Interface mutations in a minibinder for a DUF3793 family protein

The target, a DUF3793 family protein from Bacillota, has the sequence: MSKKRFESLLANYCAPALKQCKYANMFHLPKNDNSIKILIQQYNQQLNSKGIFLILIEQEFQYTIYVYNSKLKDYISSNAVQNFLKSYHYPNTFELCIQELKKRLNTNNFPHEIGVFLGYPLDDVIGFIEHKPFYLVGDWKVYQNVNEAQKQFDLFKQTKEKMLNQIHLGYELAQII

The starting design, a 70-residue minibinder, has the sequence: NEDEEKEEFIEKAVEELVEKYGLDESEKKRLEILLRNTLKMIEAERFGFGEEAVDQAADIAEEFAESLKK

A model of the two together, with the target as the first chain:
Amino acid sequence: MSKKRFESLLANYCAPALKQCKYANMFHLPKNDNSIKILIQQYNQQLNSKGIFLILIEQEFQYTIYVYNSKLKDYISSNAVQNFLKSYHYPNTFELCIQELKKRLNTNNFPHEIGVFLGYPLDDVIGFIEHKPFYLVGDWKVYQNVNEAQKQFDLFKQTKEKMLNQIHLGYELAQII
Amino acid sequence: NEDEEKEEFIEKAVEELVEKYGLDESEKKRLEILLRNTLKMIEAERFGFGEEAVDQAADIAEEFAESLKK
Repeated sequence: MSKKRFESLLANYCAPALKQCKYANMFHLPKNDNSIKILIQQYNQQLNSKGIFLILIEQEFQYTIYVYNSKLKDYISSNAVQNFLKSYHYPNTFELCIQELKKRLNTNNFPHEIGVFLGYPLDDVIGFIEHKPFYLVGDWKVYQNVNEAQKQFDLFKQTKEKMLNQIHLGYELAQII
Repeated sequence: NEDEEKEEFIEKAVEELVEKYGLDESEKKRLEILLRNTLKMIEAERFGFGEEAVDQAADIAEEFAESLKK
């Protein structure tokens, strides 16, 4: 996979996380090119100093690329989110929580608590798990604070469109972030 | 219902990509497995089946089918 192709994928799926207006994004790729492992290493070397972190999760038939920024750790470490994750038997530290998430993503049972690792509002994650009525669907199903969620979804869309345009104009991802 | 819509999407997407890229039976089977697993991940990520899950899963499935041509 080329560097330009990988940067286009990051812009298409992860622009909000890369611009730090969302805590994290993820996307999936077919397991057809081992060069993704090297690309993840190279982009971590470039981007970790900017507070952007890339994790490769290797599954049976696909790769999952999980991109988060430094703001996610504070969210995951908050009392409300920690109490929620403890009820799902996650460990106490952010780093161990990420390792546990990777293990759970490799199961036949998809973890519904994953929404907090994408930075979704905790009330919306709980609302989904408890099968509450929802008001809106965007990047996630919204169960509370509809107007704020809509503003966030509009910002995510604008961020993605701008970043994709900059990539198409020939800017490198490191120049844009 | 959602299950019927999901199966209809999978069947149509697989048939279209098999024809477009000339996939054999082994490649078709791998494509179907990939698409089902990818859709499961996106459904959980987005809290359900919907138009954005369909679009994202279709894009990933097409990239896989294209890559088999090398």

The site centers on a target strand carrying Met26 and His28, flanked by loops bearing Pro30, Phe61 and Phe110. The binder's second and third helices lie across this surface, and the loop between them reaches a pocket lined by target Tyr120, Val125, Phe128, Trp140 and Lys141. All structures and effects on binding are computed, not measured.

Round 1. For Phe47→Leu with Ile60→Val, the predicted binding outlook is positive. In the binder's loop, Leu47 keeps most of the hydrophobic contacts of Phe47, and its backbone hydrogen bond moves from target Lys141 to Tyr143. Val60, in the third helix, retains target His28 but gives up Pro30. Smaller side chains may let the binder settle more comfortably, though neither can be credited alone. Both enter the working design.

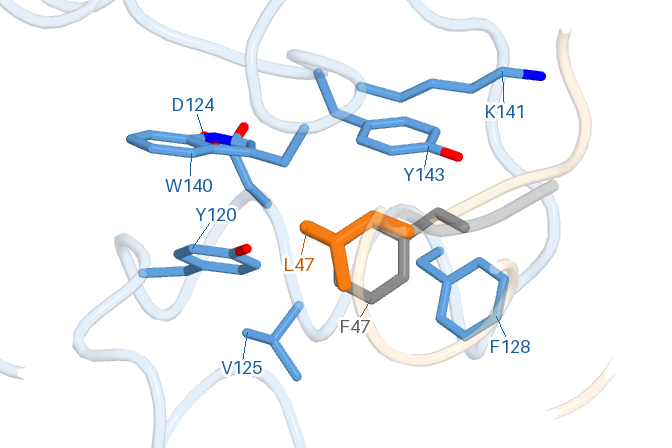
Phe47→Leu near target Tyr120, Phe128 and Trp140, with the old side chain gray, the new one orange and target residues blue. These views use one predicted model apiece and draw its polar contacts as dashes; the text counts only contacts that most of the models share.

Round 2. The Leu34→Phe, Glu43→Asp variant is built from the working design and is predicted to be the weaker binder. Both positions lie in the second helix. Phe34 meets target Pro30 and Phe61 just as leucine does, and position 43 only grazes target Phe128 either way. These contacts do not explain the loss, although aspartate is generally less favorable in a helix. The pair is dropped.

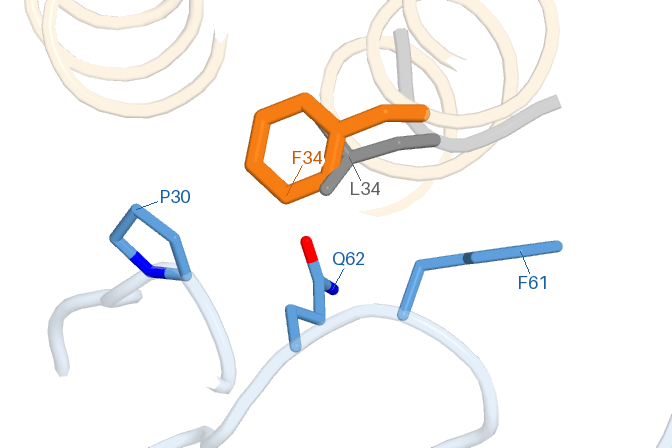
Leu34→Phe beside target Pro30, Phe61 and Gln62.

Round 3. In the Phe49→Asp, Gln56→Val variant, modelled binding is far weaker than in the working design. Previously, the backbone of loop residue Phe49 hydrogen-bonds to target Lys141, and Gln56 in the third helix rests against target Tyr13. The variant cannot be placed reliably on the target. A new charge in the loop or a β-branched residue in the helix could disturb the binder's shape, and neither is kept.

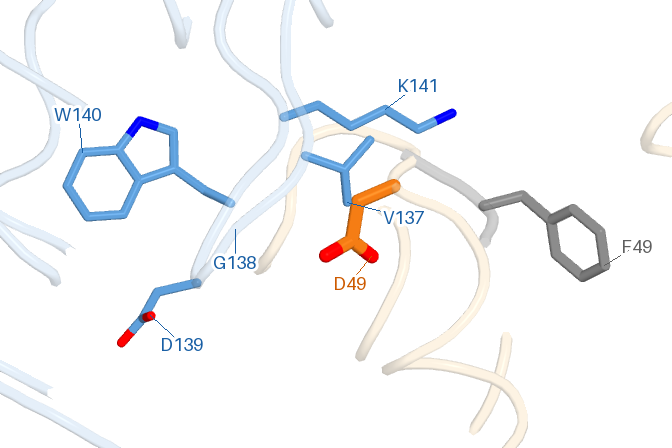
Phe49→Asp, overlaid on the earlier design's pose, near target Asp139, Trp140 and Lys141.

Round 4. Introduced together, Glu2→Ile and Arg46→Leu lower the predicted affinity. Glu2, in the first helix, only brushes target Lys141, and Ile2 finds no stable partner. Arg46, at the end of the second helix, donates hydrogen bonds to the backbone of target Gly138 and Asp139. Leucine cannot do this and retains only the main-chain bond to target Lys141. That loss is a plausible cause, though it is not isolated. Both mutations are discarded.

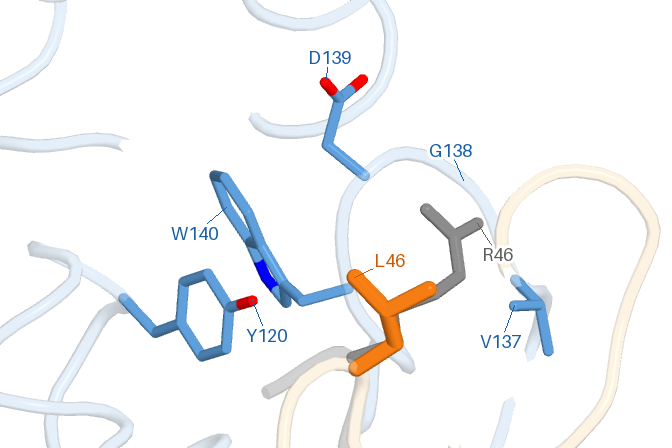
Arg46→Leu alongside target Gly138, Asp139 and Trp140.

Round 5. For Phe64→Leu, the short version is that no change in binding is expected. Phe64, in the third helix, touches target Pro30 and Phe61, whereas leucine reaches only Pro30. New contacts elsewhere, including a hydrogen bond from binder Ser67 to target Asn32, may compensate. The working design keeps Phe64.

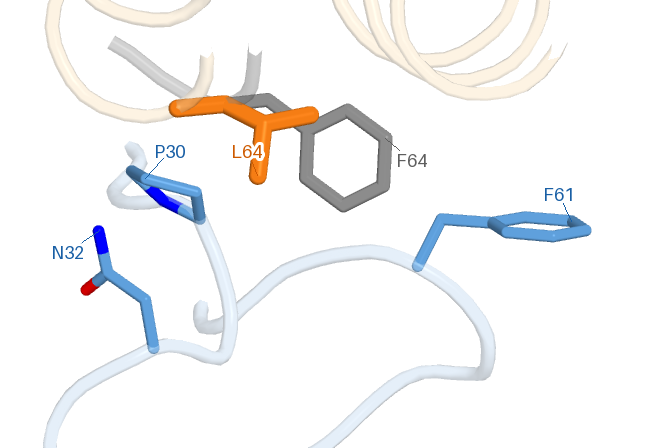
Phe64→Leu near target Pro30, Asn32 and Phe61.

Round 6. Phe64→Met has a negative outlook for predicted binding. Methionine also keeps target Pro30 and loses Phe61, so these contacts cannot explain why it fares worse than leucine. Binder Val60 additionally loses target His28, which may reflect a shift of the third helix. The mutation is set aside.

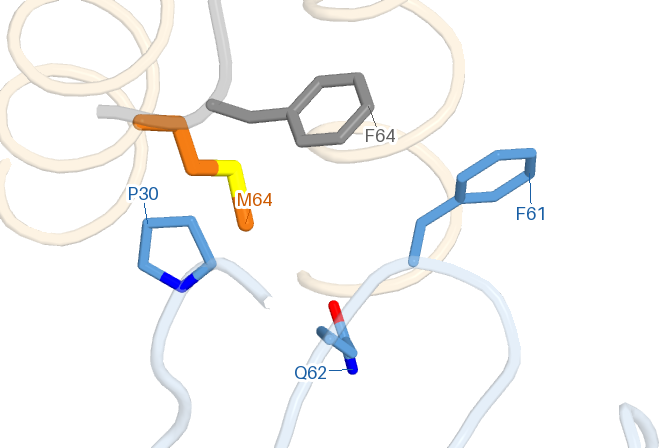
Phe64→Met next to target Pro30, Phe61 and Gln62.

Round 7. Built from the working design, the Phe64→Ile variant is computed to be much the weaker binder. No dependable binding arrangement emerges to replace the contacts of Phe64 with target Pro30 and Phe61. Since leucine is the same size and is tolerated, isoleucine's branching close to the helix backbone may be responsible. Phe64 stays.

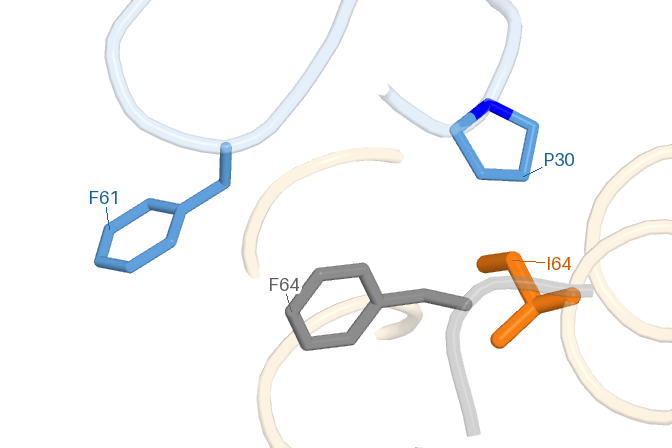
Phe64→Ile with target Pro30 and Phe61.

Round 8. With Leu34→Asn and Ile42→Met, the predicted association is far weaker than in the working design. Asn34 loses target Pro30 and scarcely reaches Phe61, while Met42, also in the second helix, preserves the contact with target His28. A small polar group probably suits this nonpolar patch poorly, but methionine may contribute too. Neither is retained.

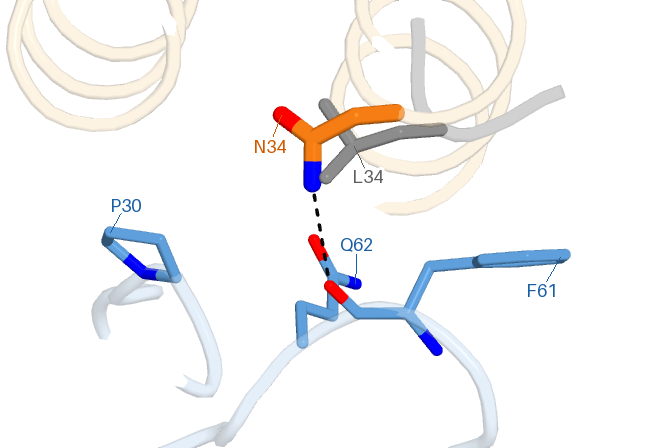
Leu34→Asn facing target Pro30, Phe61 and Gln62.

Round 9. Placed in the binder, Leu34→His and Val60→Leu compromise the modelled affinity. His34 trades leucine's packing against target Pro30 and Phe61 for glancing contact with Phe61 and Gln62. Leu60 still meets target His28, but binder Ile42 no longer does. Added polarity at 34 or crowding at 60 could be responsible, and the pair is dropped.

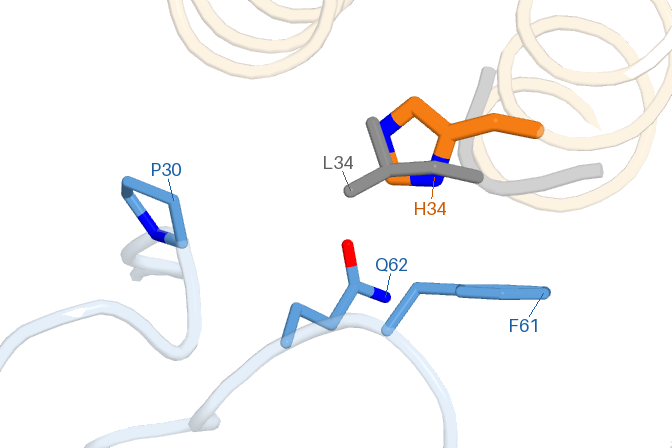
Leu34→His close to target Pro30, Phe61 and Gln62.

Round 10. In brief, Glu45→Trp with Phe64→Trp is expected to worsen binding. Glu45, in the second helix, lies against target Met26 and Leu118 and hydrogen-bonds to His28. Trp45 extends to target Tyr66, Leu105 and Ile114 but forfeits that bond, while Trp64 keeps target Pro30 and loses Phe61. The extra hydrophobic contact does not appear to repay these losses, and both mutations are discarded.

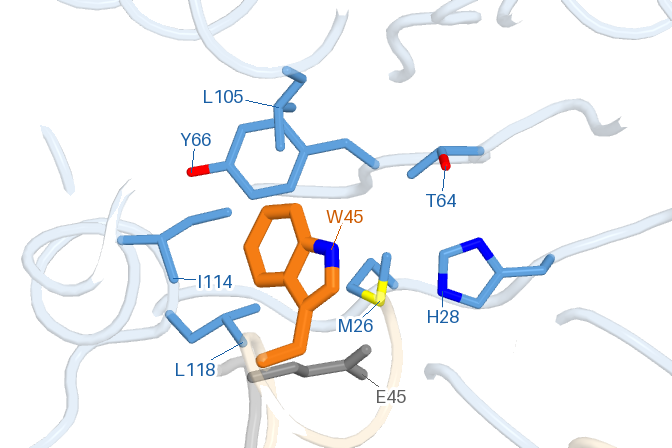
Glu45→Trp among target Met26, His28, Tyr66, Leu105, Ile114 and Leu118.

Round 11. For Leu47→Gln, the computed binding outlook is positive. Glutamine gives up leucine's contacts with target Asp124, Val125 and Trp140 but stays against Tyr120 and Phe128. Its backbone hydrogen bond returns from target Tyr143 to Lys141, and its side-chain amide also bonds to the Lys141 backbone. The pocket thus seems to reward a residue that can satisfy main-chain polar groups. Gln47 joins the working design.

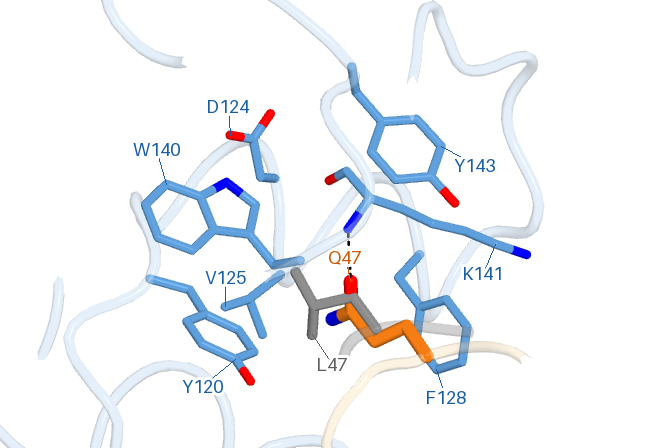
Leu47→Gln amid target Tyr120, Phe128, Lys141 and Tyr143.

Round 12. The Glu45→Asp, Phe64→Leu variant, derived from the updated working design, is predicted to be the weaker binder by far. Its position on the target is uncertain, so no new contacts can be assigned. Leu64 alone is neutral in round 5, which casts suspicion on Asp45: it may be too short to reproduce glutamate's contacts with target Met26 and His28. Aspartate is not tested alone, however. Neither mutation is kept.

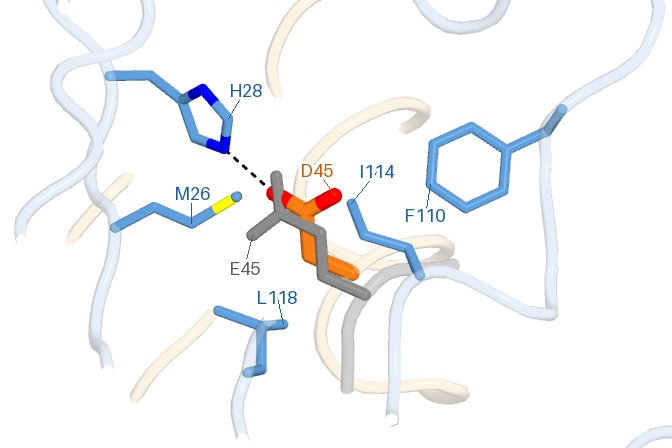
Glu45→Asp near target Met26, His28 and Leu118.

Round 13. In the Asn37→Tyr, Ala44→Ile variant, predicted binding is far stronger than in the working design. Both residues are in the second helix. Asn37 touches only target Phe61, whereas Tyr37 spans Gln59 through Gln62, reaches Phe110 and hydrogen-bonds to the Glu60 backbone. Ile44 keeps alanine's contact with target Phe110 and adds His112. Binder Lys40, between them, gains target Phe110 and a bond to the Asn108 backbone. The larger side chains probably fill unused space along these loops, though their shares cannot be separated. Both are carried forward.

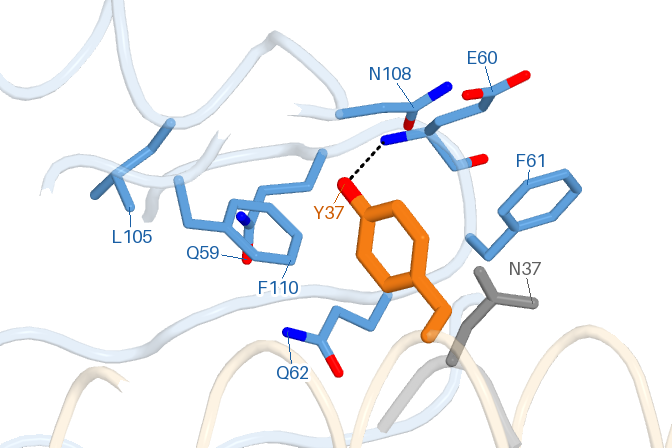
Asn37→Tyr beside target Gln59, Glu60, Phe61, Gln62 and Phe110.

Round 14. Introduced into the binder's loop, Gly48→Leu sharply reduces the expected affinity. Glycine only skims target Lys141, and leucine gains contact with target Val137. Farther away, however, binder Tyr37 and Lys40 lose their hydrogen bonds to target Glu60 and Asn108. The loop may need glycine's flexibility or small size for the helix to seat properly. Gly48 stays.

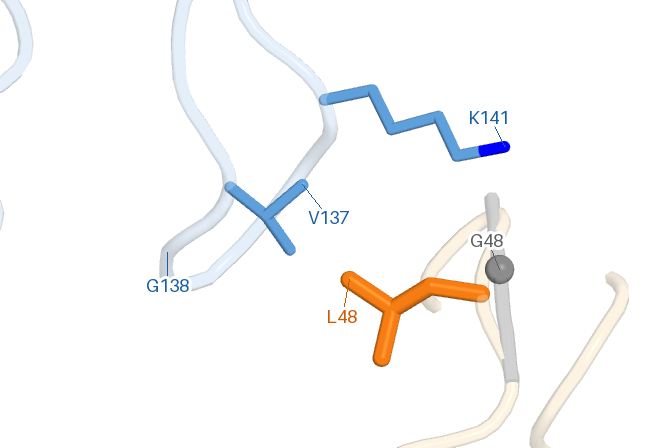
Gly48→Leu near target Val137, Gly138 and Lys141.

Round 15. The short version for Tyr37→Gln with Gln47→Met is much poorer predicted binding. Gln37 retains only target Phe61 from tyrosine's broad footprint. Met47 adds hydrophobic contact with target Val125 and Trp140, but lacks the side-chain bonds that Gln47 now makes to the backbone of target Asp124 and Lys141. Either loss could matter, and both mutations are dropped.

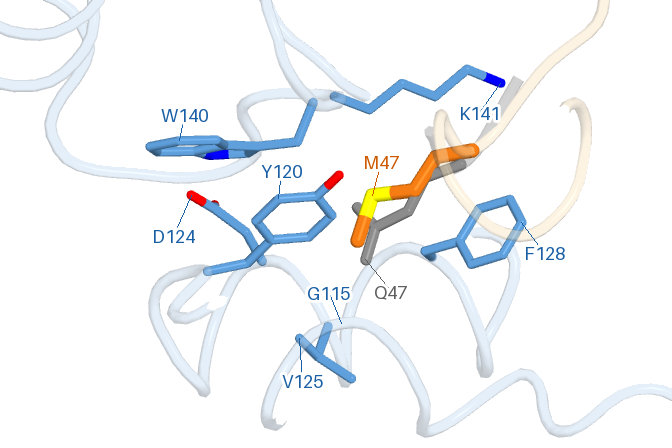
Gln47→Met among target Tyr120, Asp124, Val125, Phe128, Trp140 and Lys141.

The best design comes from round 13 and differs from the start by Asn37→Tyr, Ala44→Ile, Phe47→Gln and Ile60→Val. It has a confidently modelled interface and is predicted to bind far better than the starting design. Its sequence is: NEDEEKEEFIEKAVEELVEKYGLDESEKKRLEILLRYTLKMIEIERQGFGEEAVDQAADVAEEFAESLKK

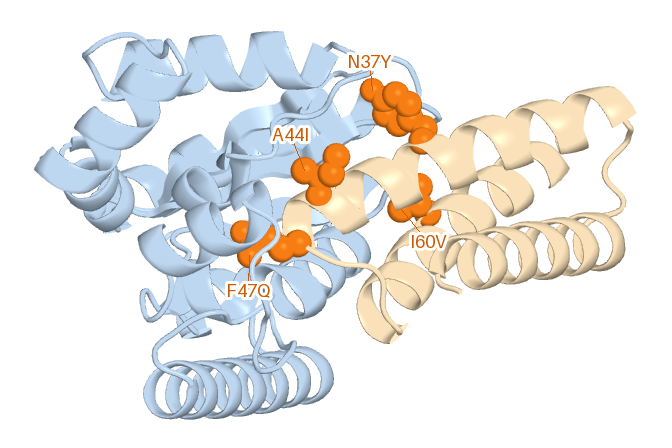
The final complex, with the target pale blue, the binder pale orange and side chains that differ from the start as orange spheres.

Against this target, the predictions favor a second helix that fills the space along the Phe61 and Phe110 loops, with a large hydrogen-bonding aromatic at binder position 37 and a branched hydrophobe at 44. They also favor polar side chains with enough reach: Glu45 for target His28, Arg46 for the backbone at target Gly138, and Gln47 for the backbone at target Asp124 and Lys141. Nonpolar binder residues suit the rest, with Leu34 at target Phe61, Val60 at His28, and Phe64 or Leu64 at Pro30.

The clearest mutations to avoid are leucine in place of Gly48, and isoleucine or methionine at 64. Paired mutations argue more tentatively against replacing Leu34 or Phe49, shortening Glu45, or exchanging the hydrogen bonds of binder positions 45 to 47 for hydrophobic bulk.